The target is thymidylate synthase from a Thermoplasmatales archaeon.

Target sequence: MDIVFIDAVDIPDAWFQVISNILDRGRRYKVQHGSFVGEDRIELDFAVIKIKYPYSEPYDLMLPQIPVSLGIPNPVANGYVEEYLPYLMTDHVKPNEEYTYGSRIVPQLQHFIDLLKNTPNTNQAVIQVAQPSDRKLQDPPCLRELGLKIVDGKLHMFPSFRSWCAYNGFPANLAGLAVLQKYIADEIGIDIGEMIATSKGLHIYGYAEEVTKIRCYWNKKDGK

The site includes the target's loop from Gly71 to Pro73, a helix bearing Tyr207, Glu210 and Val211, and a patch around Phe36 and Glu39. The binder is a helical minibinder of 86 residues, and all substitutions are made in it.

Starting design: NSVKKFFKSEKDLEEFKAKLLEKIRKEEKLDDKIKLIAENVIKNVKTLDDLTELVNKNFLGAGDDSEMKIGIVLGKAYLEWVKENQ

Predicted complex (target, then binder):
């Protein structure tokens, strides 16, 4: 078991370190089941990603920006965080959706905001996104839970993902979750802290390998 | 944006659209309904600005399952074009 620990300044920095570690340390295998059957994966055994400053305004600052000279688009389009927030922060579910993250998160928010206000040293604050019945879904949630903890008067968030596409999903999901973390901190009346994300399934697919290498060769010039 | 760096004319746009349509038709992971949707999206790309918007929003599988599958084919075609036209 190779355990990858990443200590990052912000989400774009975490993204660069994650994709670099996937290329260097990832296990290669072919997908046997699901929507991506037949695709190659390059996957980390287990990752812990610490992000010191997860939240920024405007929201595009939380997203990786690819230099124009590399000839590839950004992994997440500018403006996408605003489009993603309703999926995460409202309980609206479209007719063709079995759930959204928001449909599971939003009903729990006030309880944990009140708990953290009344008992700042609690270790019981965990928003449950996954439930046992999800094993019956065609697409069970990749986000499993959101841990919340006040440390030194700041709200820390602990997302856990079972399966996580690093090229696009990682930065998009974390940027949205940073907005949620900021919202919860504001409702409690404290400052935002760090984000510590974990995954046993953080990967890229083979179709993203070339673009990942293009970005990482540029990053090697910066001595990281 | 990077699209205009590698597409010099409307001729380049039409050539790229033809290559992309060919890849869509050959893609076994796309059912006929998704192929029809993709073909209509490609037909509506009439300018380099339209292509820029499509590439930026759909590169390598952002969105729902249908958009993700189309975006993967688009991303592969775009990367091939960029390599051939550097």

Every structure here is predicted, and every outcome is a computed assessment of the interface rather than a measurement.

How does S2A+K29I+K76A compare with the starting design?

Result: It scores below it. The binder's Lys29 forms a salt bridge with target Glu39, and its Lys76 lies nearby. Removing both positive charges may explain why the variant cannot be placed reliably on the target.

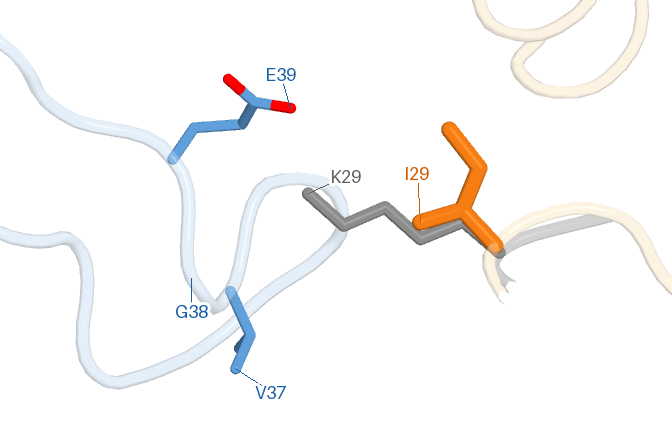
K29I overlaid on the earlier pose near target Val37 and Glu39, with the old side chain gray, the new one orange and target residues blue. Throughout, dashed lines are the polar contacts of just the one model drawn; the text goes by what most predictions agree on, which may be fewer bonds.

What does A62L+D65I+L79V do to the starting design?

Result: It brings a predicted gain and becomes the best design so far. Where binder Ala62 has no lasting contact, Leu62 rests against target Val76, Tyr80 and Asn168, plausibly burying more nonpolar surface. Binder Ile65 grazes target Asp139, and binder Val79 meets target Glu210. The pose also shifts: the binder's Asn1 gains contacts and its Lys83 loses a salt bridge, so no one substitution can take the credit.

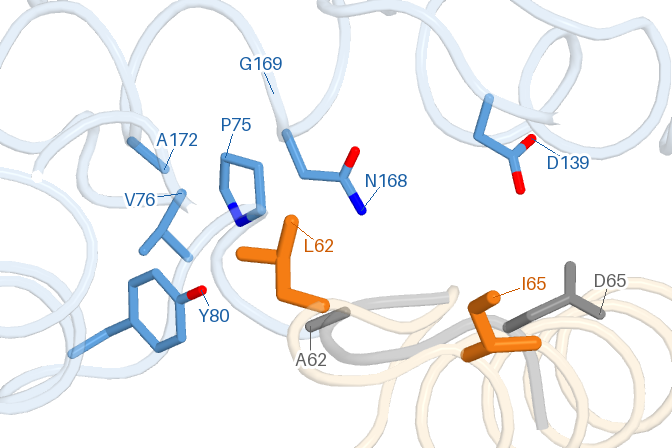
A62L+D65I with target Val76, Tyr80, Asp139 and Asn168.

What happens when N56M+L62F+K76R is added?

Result: A large predicted loss follows, with no dependable pose. A rigid phenyl ring may not fit where the binder's Leu62 sits, and arginine may disturb the salt bridge from binder Lys76 to target Glu39.

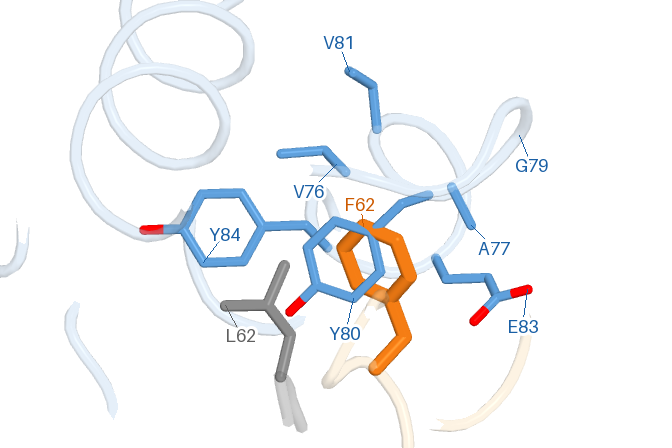
L62F overlaid on the earlier pose near target Val76 and Tyr80.

How does N1Q+F59L+K83R fare?

Result: It scores far below the best design so far, and its placement is uncertain. Binder Phe59 lies against target Pro73, Tyr167 and Val211, a hydrophobic patch that leucine may fill less well. Lengthening binder Asn1 could also upset its hydrogen bonds to the target backbone.

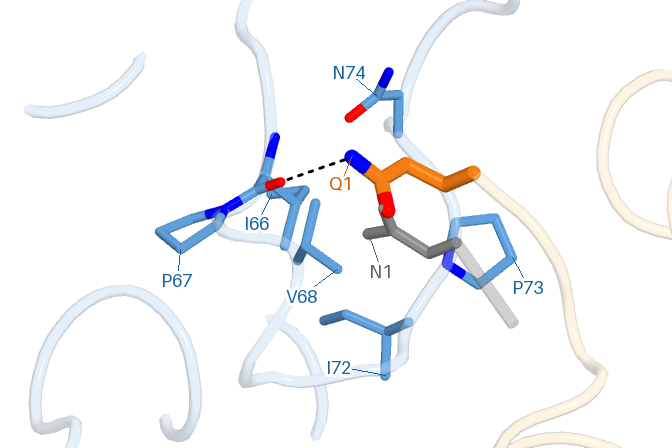
N1Q beside target Ile66, Val68 and Ile72.

What is the effect of F59V+I72F+V82N?

Result: It is predicted to be highly damaging, and no clear pose emerges. Valine probably leaves a gap at binder position 59, while phenylalanine may crowd target Phe36 and Tyr207, which the binder's Ile72 contacts.

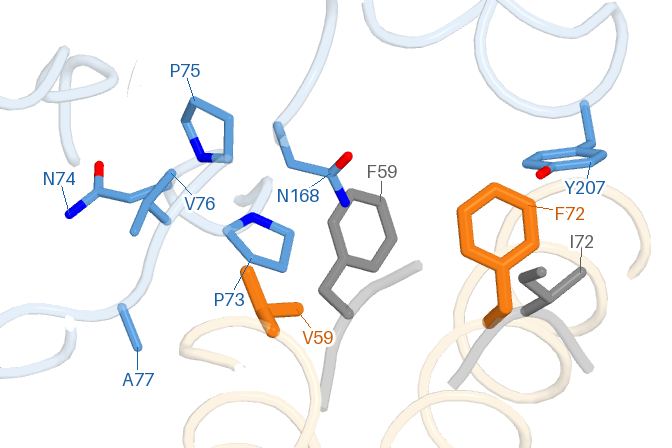
F59V+I72F overlaid on the earlier pose near target Pro73 and Tyr207.

Does K4R+L30F+A38G make a difference?

Result: The variant underperforms badly in silico and has no reliable pose. None of these binder positions steadily touches the target, so the contacts do not explain it. Glycine might destabilize the binder's third helix.

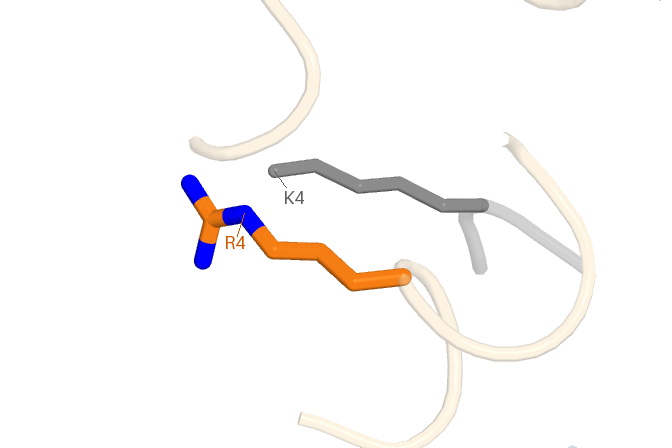
K4R, with no target residue close enough to draw.

And K4R+L60G+S66D?

Result: This variant outperforms the best design so far in silico and replaces it. Binder Gly60 gives up leucine's contacts with target Tyr167, Tyr207 and Ala208 but keeps the backbone hydrogen bond to target Asn168. The binder's Ser2 and Val3 gain contacts as its Asn1 loses some, while its Arg4 and Asp66 make no steady ones. A more flexible loop may let the binder settle differently.

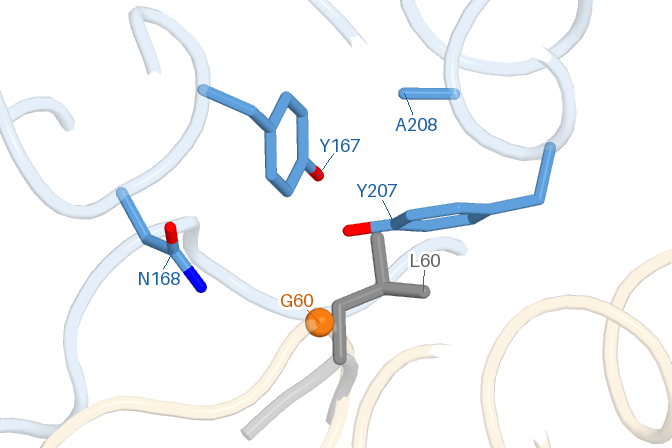
L60G with target Tyr167, Asn168, Tyr207 and Ala208.

Where does F59Y+K69Y+V79K stand?

Result: It scores far below the best design so far and cannot be placed with certainty. A hydroxyl at binder position 59 may be costly to bury. The other substitutions alter the binder's partners for target Ser35, Phe36 and Glu210, and could also contribute.

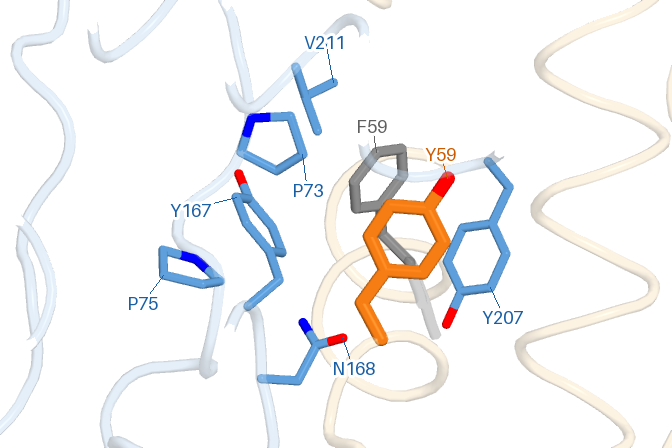
F59Y among target Pro73, Tyr167, Tyr207 and Val211.

What comes of V3I+F59Y+I72N?

Result: It is predicted to impair binding severely, leaving the pose unresolved. Binder Ile72 nestles against target Phe36, Tyr205 and Tyr207, an aromatic surface that probably suits polar asparagine poorly. F59Y is again a suspect too.

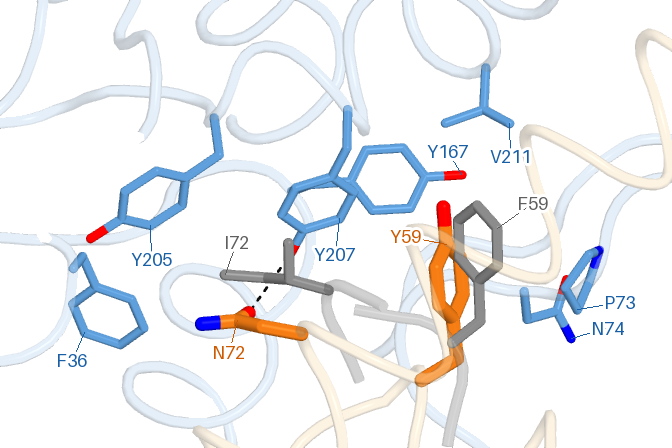
F59Y+I72N with target Phe36, Pro73, Tyr205 and Tyr207.

How does N56D+M68K+V82I perform?

Result: It is predicted to be advantageous and is carried forward. Like the residues they replace, binder Asp56 skims target Pro73 and Ala77, and binder Lys68 leans on target Phe36. Binder Ile82 now brushes target Gly71, Ile72 and Ile214. Target Pro73 trades binder Val3 for binder Val55, and the binder's Gly60 loses its hydrogen bond. These mixed changes do not clearly explain the gain.

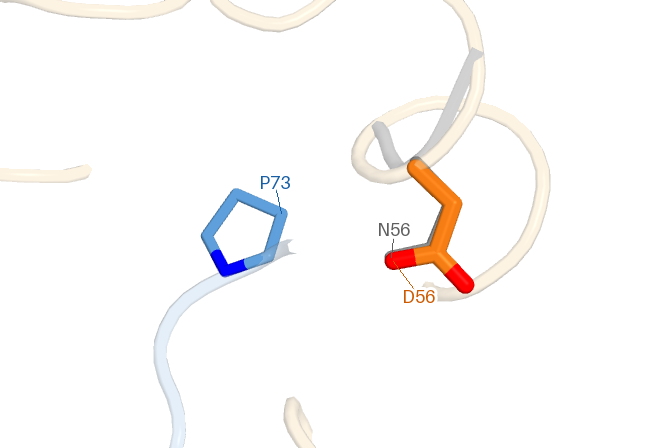
N56D beside target Pro73.

What about F59E+I65V+Y78K?

Result: The predicted loss is large, and the pose is uncertain. Glutamate would put a charge in the hydrophobic patch around binder Phe59. The variant also shortens binder Ile65, which contacts target Phe36 and Asp139, and removes binder Tyr78, which hydrogen-bonds to the backbone of target Gly71.

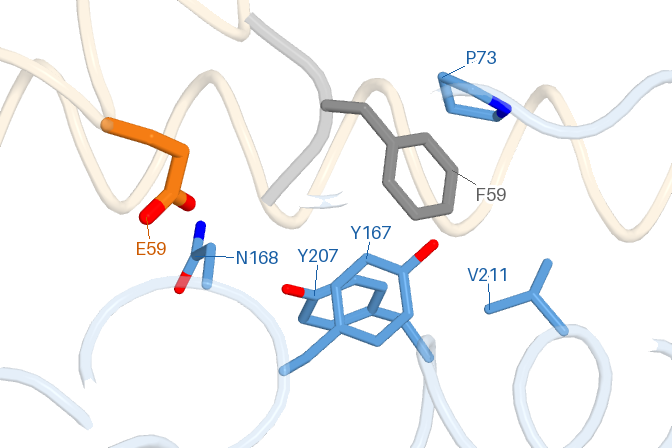
F59E overlaid on the earlier pose near target Pro73, Tyr167 and Val211.

How does D56N+F59Y+I72R compare?

Result: It scores far below the best design so far. The binder's Tyr59 and Arg72 keep their predecessors' partners, and Tyr59 even adds hydrogen bonds, but binder Lys29 loses its packing against target Phe36 and Glu39. Burying a hydroxyl and a charge may cost more than the new bonds repay.

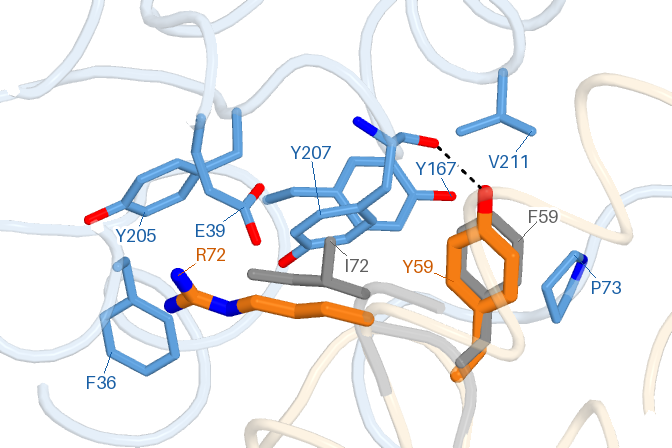
F59Y+I72R with target Phe36, Tyr167, Tyr205 and Tyr207.

What does F6A+F59L+I65M do?

Result: It underperforms sharply in silico, with no settled placement. The binder loses one aromatic ring beside target Gly71 and another beside target Pro73, probably weakening its hold on that loop.

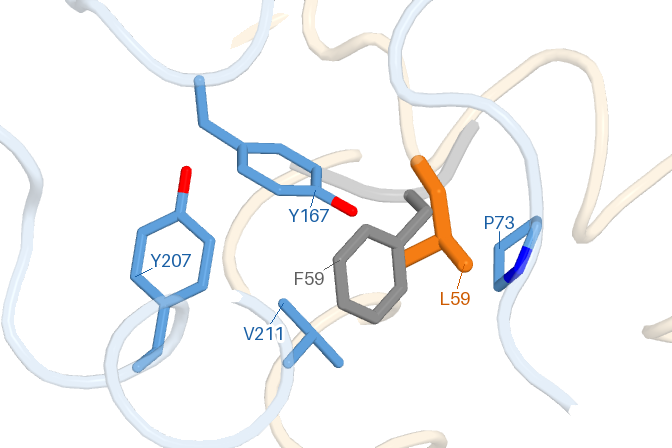
F59L among target Pro73, Tyr167, Tyr207 and Val211.

What follows from F6Y+F59E+I72K?

Result: Binding is predicted to be greatly impaired, and no trustworthy pose remains. The binder's Phe59 and Ile72 both contact target Tyr207 in largely nonpolar surroundings, where charged replacements would likely be costly to strip of water.

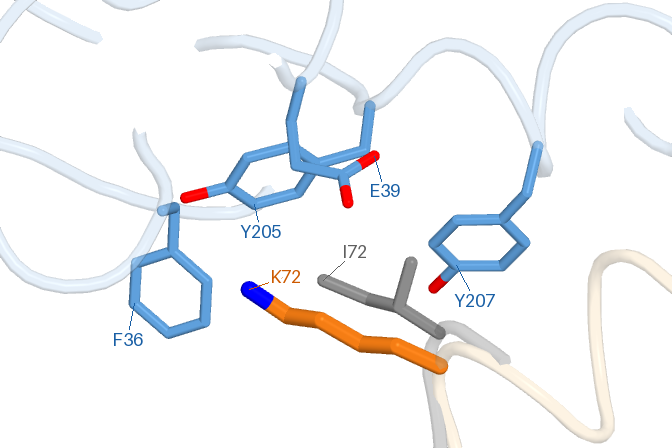
I72K overlaid on the earlier pose near target Phe36, Tyr205 and Tyr207.

And F59P+I65Q+I72M?

Result: This is a large predicted loss. Binder Pro59 makes a backbone hydrogen bond to target Asn168 but loses all the phenylalanine's packing, a likely cause. Binder Gln65 makes only glancing contacts, whereas binder Met72 still reaches the target's aromatic rings.

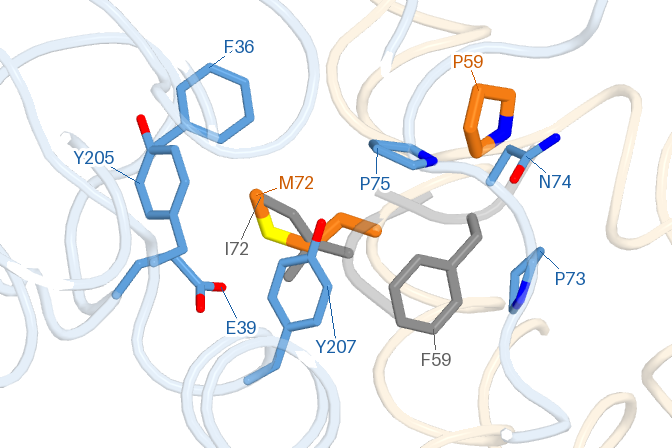
F59P+I72M with target Phe36, Pro73, Tyr205 and Tyr207.

How does K5Y+V55W+V79I turn out?

Result: It is predicted to be very damaging, and its pose is unclear. Tryptophan may be too bulky where binder Val55 meets target Pro73. Replacing binder Lys5 may also forfeit a hydrogen bond to the backbone of target Ser69.

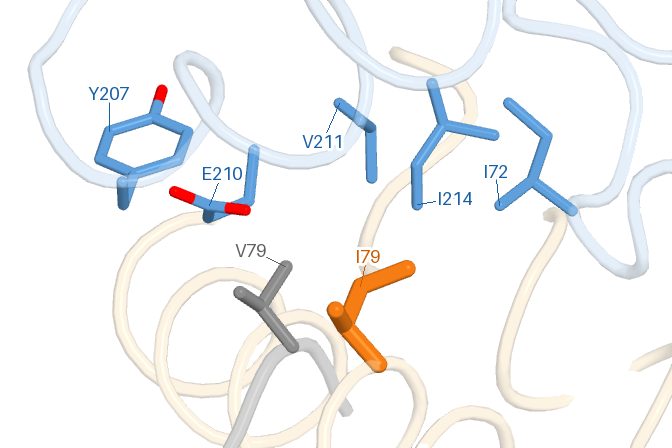
V79I near target Tyr207, Glu210 and Ile214.

What is the outcome of K29R+V55A+I82L?

Result: The variant scores far below the best design so far and lacks a reliable placement. Binder Lys29 combines a salt bridge to target Glu39 with a hydrogen bond to the backbone of target Val37, a geometry arginine may not match. Alanine at binder position 55 may fall short of target Pro73.

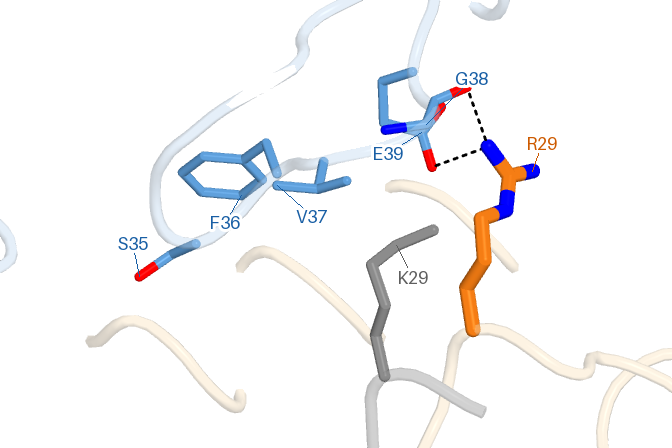
K29R beside target Phe36, Val37 and Glu39.

What happens with G60L+L62A+K76E?

Result: It underperforms by a wide margin in silico. Binder Leu60 gains contacts with target Tyr167, Ala208 and Val211, but binder Ala62 lets go of target Val76, Tyr80, Asn168 and Ala172. K76E also removes a salt bridge to target Glu39. These losses probably outweigh the added packing.

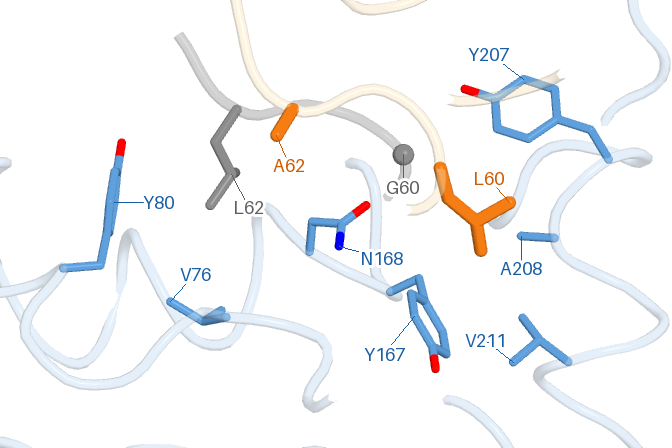
G60L+L62A with target Val76, Tyr80, Tyr167 and Val211.

The best design overall combines A62L+D65I+L79V, K4R+L60G+S66D and N56D+M68K+V82I. It scores far above the start, and its interface is predicted with confidence.

Final design: NSVRKFFKSEKDLEEFKAKLLEKIRKEEKLDDKIKLIAENVIKNVKTLDDLTELVDKNFGGLGDIDEKKIGIVLGKAYVEWIKENQ

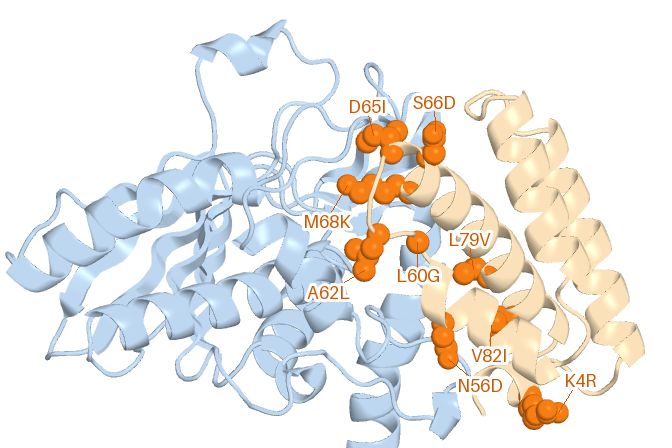
The final complex, with the target pale blue, the binder pale orange and side chains that differ from the start as orange spheres.

No substitution is tested alone, so the preferences at each position are inferences. The predictions favor three hydrophobic anchors on the binder: an aromatic Phe59 against target Pro73, Tyr167, Tyr207 and Val211; an aliphatic Leu62 against target Val76, Tyr80, Asn168 and Ala172; and a branched Ile72 against target Phe36, Tyr205 and Tyr207. Around these, they favor the binder's Lys29 and Lys76 paired with target Glu39, its compact Val55 against target Pro73, and its Lys5 and Tyr78 hydrogen-bonded to the target backbone.

The predictions argue against charged, polar or smaller residues at binder position 59, polar or bulkier ones at 72, marked size changes at 55 or 62, and removing the lysines near target Glu39. At this site they appear to favor closely fitted nonpolar packing over extra hydrogen bonds.